Client: The site I'm interested in, on the bacterial ATP synthase epsilon chain, includes a tryptophan on a strand.
Target: MRGMTLHLRNPSGYERFDGLTSFVAEDASGSFGLLPGHAWMMTALVAGLARFRVGEGDWRYLALPGGILSSTGGELTLCTRRYMLDTDFRRMGKLLAEVQRAEEETMGGIRESLHRLEEEMLRRLREIERGSEP
Starting minibinder: MSESKENEAISDFIQQYEAIEEFLKQVKKSSDLSGDEKDKIIKKAKKIAKLQKEDLKEFLEALE

Modelled complex:
Amino acid sequence: MRGMTLHLRNPSGYERFDGLTSFVAEDASGSFGLLPGHAWMMTALVAGLARFRVGEGDWRYLALPGGILSSTGGELTLCTRRYMLDTDFRRMGKLLAEVQRAEEETMGGIRESLHRLEEEMLRRLREIERGSEP
Amino acid sequence: MSESKENEAISDFIQQYEAIEEFLKQVKKSSDLSGDEKDKIIKKAKKIAKLQKEDLKEFLEALE
């Protein structure tokens, strides 16, 4: 087992990074890190920055408005509405502001469709609570 | 026209629930996790799903 695989997903795209030796992010409890061999888990990331690297390589940084991170030990999946990826930490403040502004624009559109969204959310939540499909 | 943008916004949110559903299927099928570990992970995943719905509502209310 040489490292973790990160699957970054959003509605418009998908990226895969292999061989991660470290993944660091933040949830409601604070900053945390994942290393190869860590336990299975799921958590909700807060708006902010995450970072990861392969071996002793340079850090890669993610700006995101939040997201769902899950791990089955060696496979990390991060599902988020949007993200910006860069290797230069100095740019990340600007990139995070851009992500947050885009999120606000999307949420304004969702406000107009909230009724439909709530119906879809209730259906999906009911499926999750039962743990199976009818 | 605006129907396409609404569908993308709804798809963004549904994608998060689909990720939770997929993860739960893997947890339930795992032979490496104890029953107690599965119960704890499933409970947290369900809590996360509910919080995502609540966070969206609170965010929209804060914008008003």
């Amino acid at each position: 087992m040489r490292g973790m695989t990160l699957h970054l997903r959003n509605p418009s795209g998908y990226e895969r990074f292999d061989g991660l030796t470290s993944f660091v992010a933040e949830d409601a409890s604070g900053s945390f890190g994942l290393l190869p061999g860590h336990a299975w888990m799921m958590t909700a990331l807060v708006a902010g920055l995450a970072r990861f690297r392969v071996g002793e390589g340079d850090w890669r940084y993610l700006a995101l408005p939040g997201g769902i991170l899950s791990s089955t030990g060696g496979e990390l999946t991060l599902c988020t509405r949007r993200y910006m990826l860069d290797t230069d930490f100095r740019r990340m403040g600007k990139l995070l502001a851009e992500v947050q502004r885009a999120e606000e624009e999307t949420m304004g559109g969702i406000r107009e469709s909230l009724h439909r969204l709530e119906e879809e959310m209730l259906r999906r939540l009911r499926e999750i609570e039962r743990g199976s499909e009818p | 026209m605006s129907e396409s943008k609404e569908n993308e916004a709804i798809s963004d949110f549904i994608q998060q629930y689909e990720a939770i559903e997929e993860f739960l299927k893997q947890v339930k099928k795992s032979s490496d996790l104890s029953g107690d570990e599965k119960d704890k992970i499933i409970k947290k995943a369900k809590k996360i799903a509910k919080l995502q719905k609540e966070d969206l509502k609170e965010f929209l209310e804060a914008l008003e």

Consultant: The binder has two helices, and its starting pose covers that tryptophan, the target's W40, along with nearby strands and helices. All structures and outcomes here are computed, so real binding may differ.

Client: What do the binder changes Q15N and D55E do to complex formation?

Consultant: They are predicted to favour it, and both are kept. On the first helix, the shorter amide at 15 trades the target's N10, P11 and C79 for R9. Position 55, on the second, has no steady contact either way. The pose shifts and the binder's D12 gains a salt bridge to the target's R81, so the credit is hard to assign.

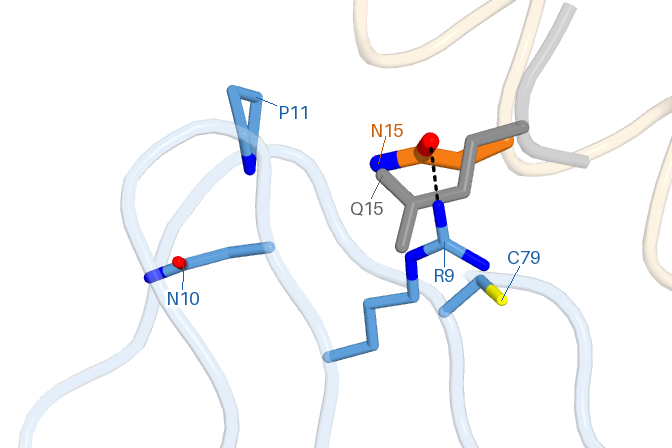
Q15N by the target's R9, N10, P11 and C79, with the old side chain gray, the new orange and target residues blue. Each close-up shows one of several predicted models, with close polar atoms joined by dashes; a bond that most other predictions lack is treated as absent in the text.

Client: With A19L and L63R, is binding more or less avid than in the best design so far?

Consultant: More avid, by prediction, so both stay. On the first helix, alanine 19 only grazes the target, whereas leucine packs against its M42, I68, S70, T77 and C79. Filling that partly hydrophobic patch is the likelier cause, since R63 makes no steady contact here.

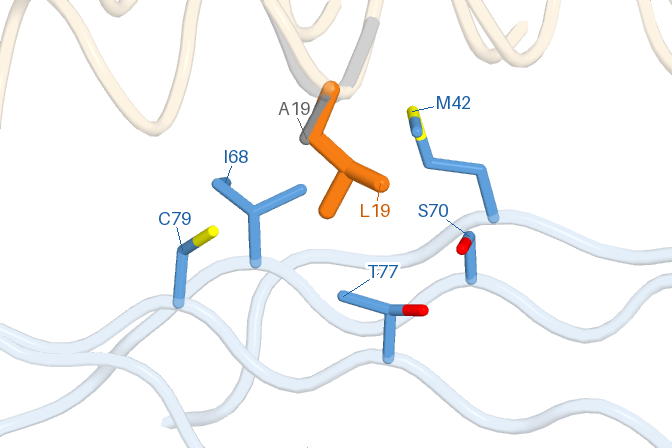
A19L with the target's M42, I68, S70, T77 and C79.

Client: Tell me plainly: do K5V and L33F help or harm?

Consultant: They do great predicted harm. Valine removes a like charge near the target's R82, and the loop residue 33 still meets the target's W40. But the pose shifts, and the binder's I41 loses W40. The bulkier ring may crowd that corner.

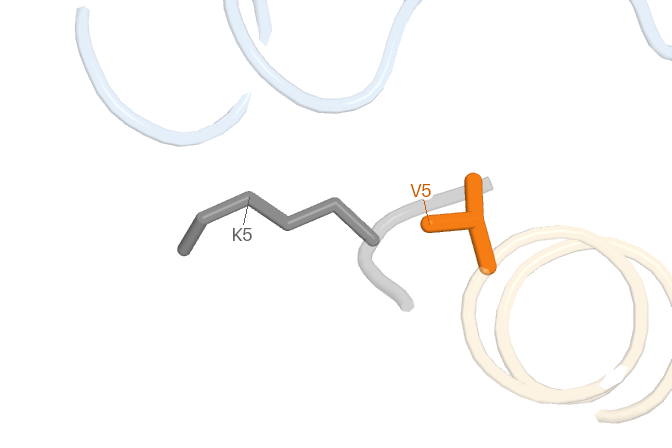
K5V, with no target residue close enough to draw.

Client: What is the forecast for K44E and L51I, on the second helix?

Consultant: Complex formation is predicted to be strongly disfavoured. No reliable pose emerges. K44 hydrogen-bonds to the target's T43, while L51 only brushes its L117. Reversing the charge near the target's D27 could be costly, though neither change is isolated.

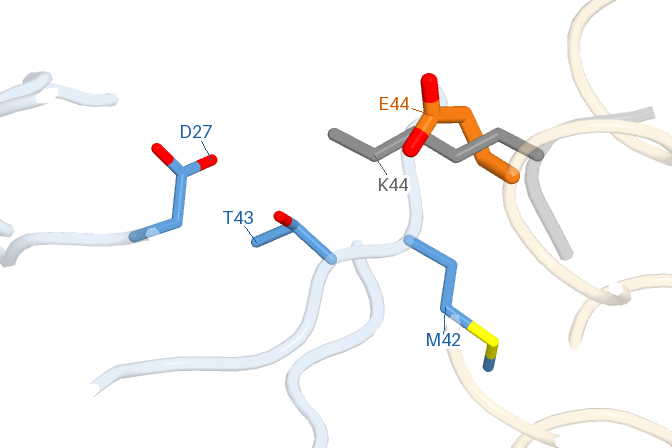
K44E near the target's D27, M42 and T43.

Client: Does the F23Y and E55A variant bind more or less avidly?

Consultant: Much less avidly, in the model. Tyrosine keeps the phenylalanine's contacts with the target's M41, M42, S70 and T72, and adds backbone hydrogen bonds to M41 and S71. Alanine, however, gives up the salt bridge that E55 makes by now with the target's R81. That loss, or the cost of burying a hydroxyl, may outweigh the new bonds.

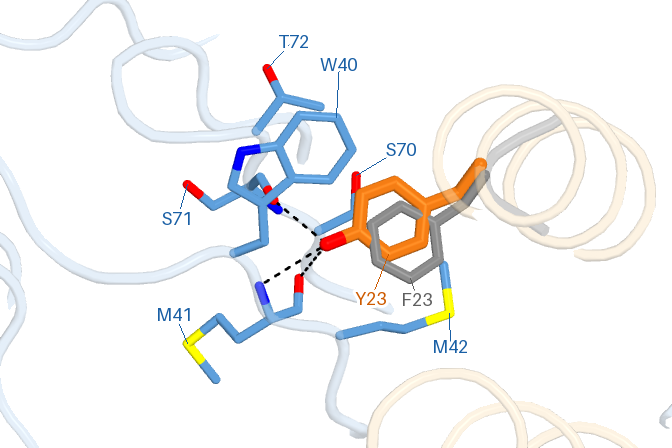
F23Y among the target's W40, M41, M42, S70, S71 and T72.

Client: Do A9L and N15V, on the first helix, help or harm?

Consultant: They are expected to harm binding badly. Leucine reaches the target's M107 and I110, and valine settles on C79 where asparagine touches only lightly. The binder's E8 loses the target's P11, but the contacts don't explain so large a drop.

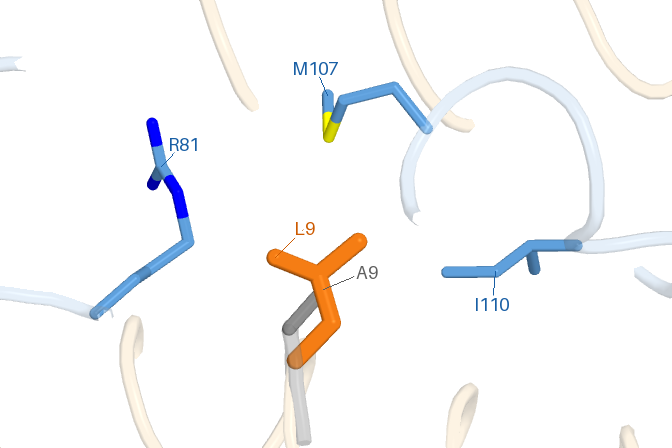
A9L near the target's R81, M107 and I110.

Client: How do Q26I and K47W affect complex formation?

Consultant: The prediction is heavily unfavourable, with no dependable pose. Q26, on the first helix, lies against the target's W40 and hydrogen-bonds to T72, which an isoleucine side chain cannot do. Tryptophan also adds bulk where K47 just skims the target's M121. Either could be responsible.

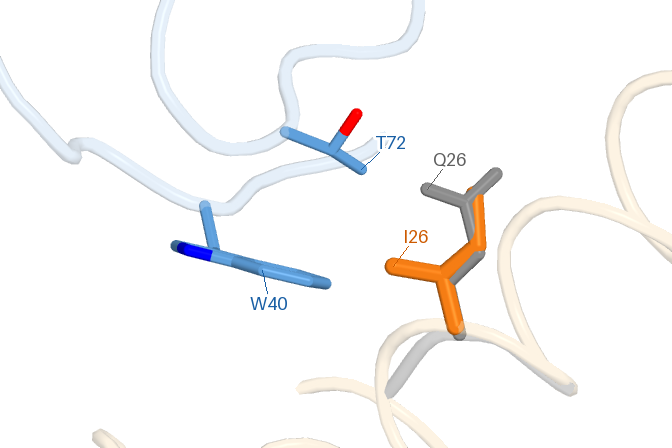
Q26I beside the target's W40 and T72.

Client: Is K5L alone more or less avid?

Consultant: About equally avid, as modelled, and it isn't kept. Leucine removes the like charge near the target's R82 and only grazes E105 and T106. That repulsion seems minor. The result also casts some suspicion on L33F in the earlier pair, though valine is not leucine.

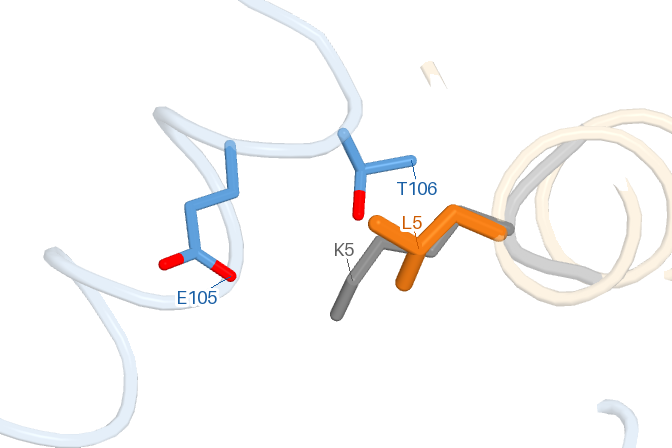
K5L near the target's E105 and T106.

Client: Do Q16V, Q26K and E58Q help or harm?

Consultant: They help predicted binding, and all three carry forward. Valine 16 keeps the target's I68, a natural hydrophobic partner. Lysine 26 loses the hydrogen bond but packs on the target's W40 and T72, as suits a long chain beside an aromatic ring. Position 58 goes from slight contact to nothing steady. Their shares can't be separated.

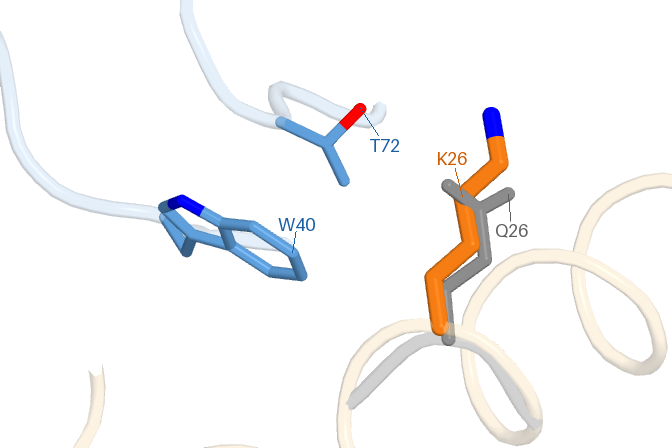
Q26K beside the target's W40 and T72.

Client: What do you expect of K26N and A49Q?

Consultant: Complex formation is predicted to suffer greatly, and the pose becomes uncertain. Asparagine may be too short to span the target's W40 and T72. Equally, glutamine may not fit on the second helix where alanine sits against the target's I128.

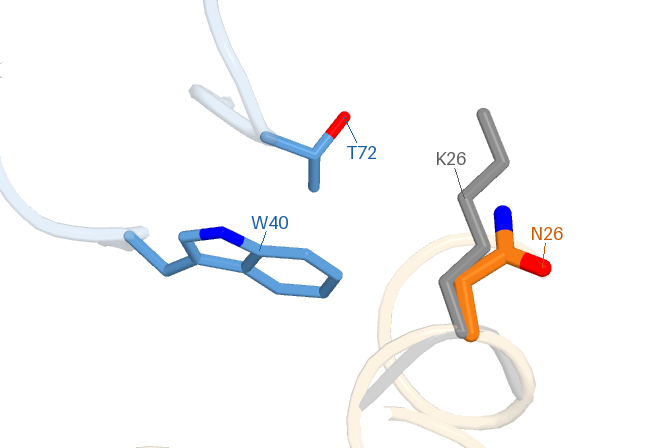
K26N beside the target's W40 and T72.

Client: More or less avid with E6H, L19D and F59N?

Consultant: Far less, by prediction. Aspartate 19 hardly touches the patch that leucine fills, and a charge is ill suited there. Histidine 6 swaps backbone hydrogen bonds to the target's R111 and E112 for contact with S113. Asparagine 59 keeps the target's M107 but loses I110. All three plausibly contribute.

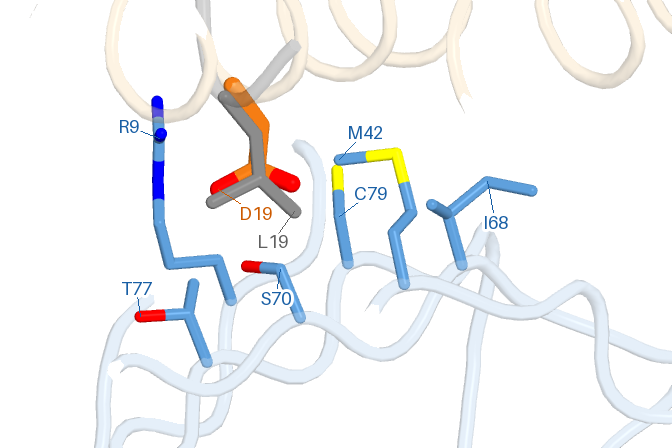
L19D with the target's R9, M42, I68, S70, T77 and C79.

Client: Do L24N, K26V and R63Q help or harm?

Consultant: The computed harm is severe, leaving no trustworthy pose. Valine shortens the side chain facing the target's W40, and glutamine replaces an arginine now resting on its I110 and R111. L24 scarcely meets the target but might support the binder's fold. The cause is unresolved.

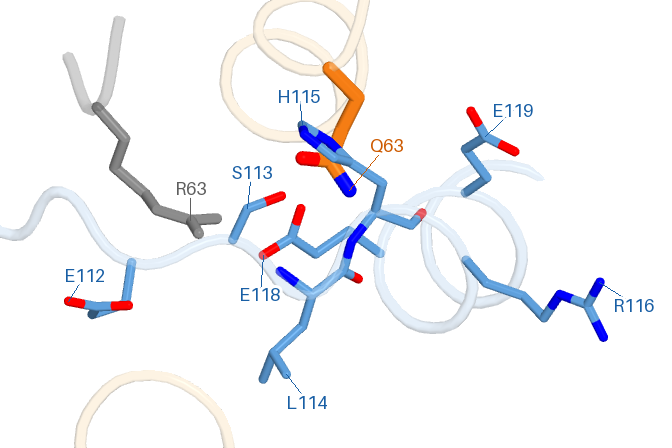
R63Q near the target's helical stretch from E112 to E119.

Client: What does Y17K do to complex formation?

Consultant: It is predicted to favour it, and is kept. The first-helix tyrosine packs on the target's R124, L125 and I128, while lysine has no steady contact. The pose shifts, and the binder's D12 gains a hydrogen bond to the backbone of the target's R81. Perhaps removing the ring lets the binder seat better.

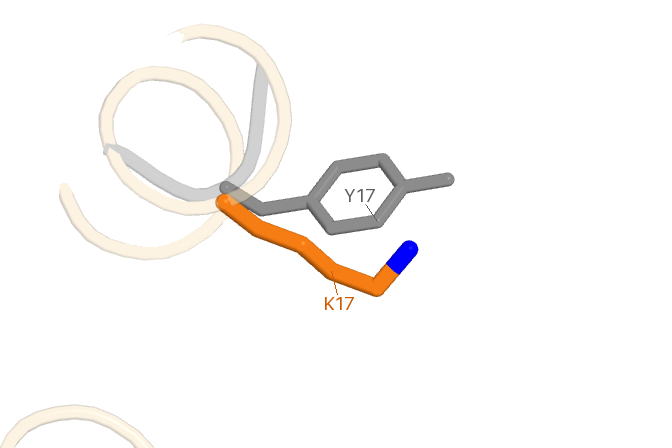
Y17K, with no target residue close enough to draw.

Client: Are D32E and I41H more or less avid than the best design so far?

Consultant: Predicted avidity is about equal, so neither stays. The longer loop glutamate hydrogen-bonds to the target's W40, and histidine packs on that ring as isoleucine does. The binder's F23 loses the target's S70, so gains and losses may cancel.

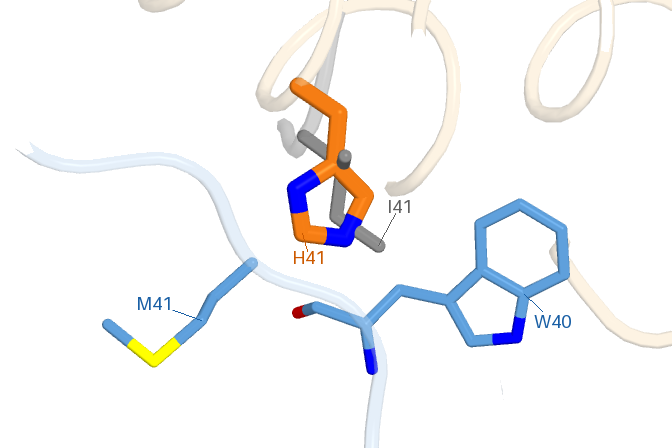
I41H beside the target's W40 and M41.

Client: Does D12Y help or harm?

Consultant: Neither, really, in the prediction, and it is set aside. Tyrosine exchanges the salt bridge and backbone hydrogen bond at the target's R81 for packing along C79, T80 and R81. The broader contact apparently compensates.

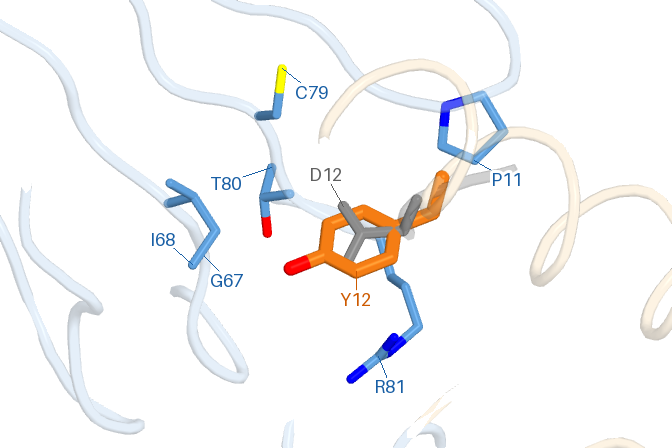
D12Y near the target's P11, C79, T80 and R81.

Client: And D12Y, D32E and I41H together?

Consultant: Complex formation is predicted to be essentially unaffected, so they aren't kept. The same contacts form at the target's R81 and W40, and combining these neutral changes reveals no hidden benefit.

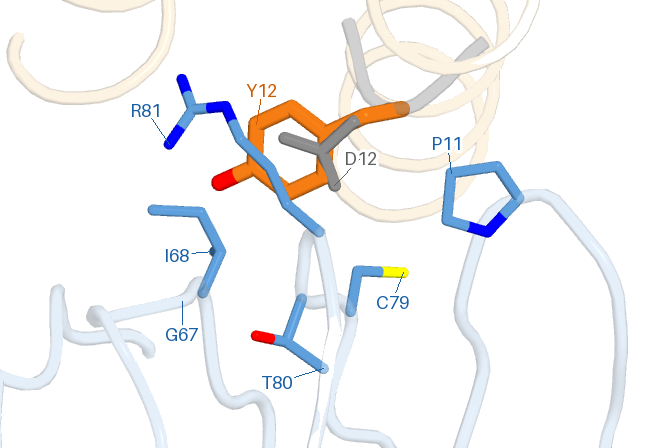
D12Y in the combined variant, near the target's P11, C79, T80 and R81.

Client: Is binding more or less avid with S11R and I20A?

Consultant: It is modelled as far less avid. These first-helix positions still touch the target's P11 and M42, respectively, but the pose shifts and the binder's D12 loses its backbone hydrogen bond. Alanine may underfill the space at M42, or arginine may be unwelcome near the target's R81 and R82.

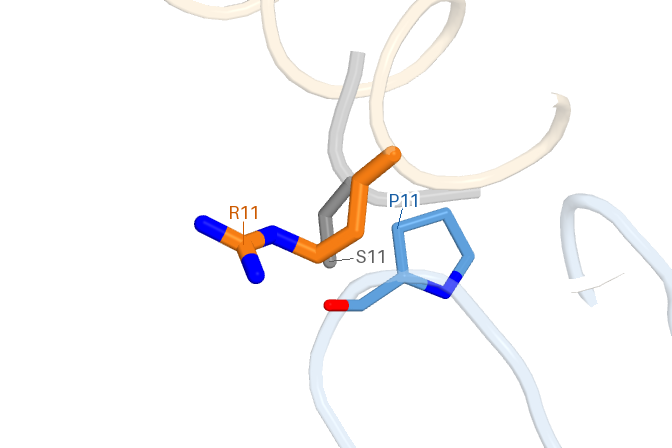
S11R beside the target's P11.

Client: Which design comes out best overall?

Consultant: The one carrying Q15N, Q16V, Y17K, A19L, Q26K, D55E, E58Q and L63R. It is predicted to bind far better than the start, with a confidently modelled interface.
Final sequence: MSESKENEAISDFINVKELIEEFLKKVKKSSDLSGDEKDKIIKKAKKIAKLQKEELKQFLEARE

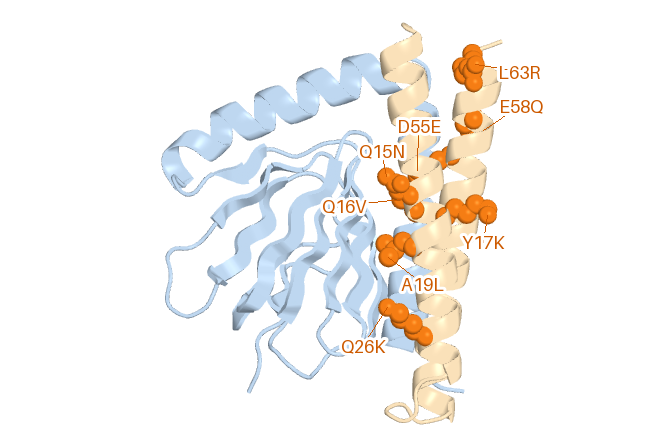
The final complex, with the target pale blue, the binder pale orange and the changed side chains as orange spheres.

Client: So what does this target want from a binder?

Consultant: The predictions favour hydrophobic side chains at the binder's V16, L19, I20, F23 and I48, covering the target's strands around M42 and I68. The binder's V27, L33 and I41 surround the target's W40, with histidine apparently tolerated at 41 and a long lysine or glutamine at 26. On the second helix, K44 meets the target's T43 and E129, while L51 and F59 cover hydrophobic residues on its helices. Facing the target's R81, aspartate or tyrosine serves at 12, and lysine is preferred to tyrosine at 17.

The predictions argue against a charge at 19, an acid at 44, shrinking 20, 26 or 59, and extra bulk at 33, 47 or 49. Each of those warnings comes from combined changes, so it remains an inference.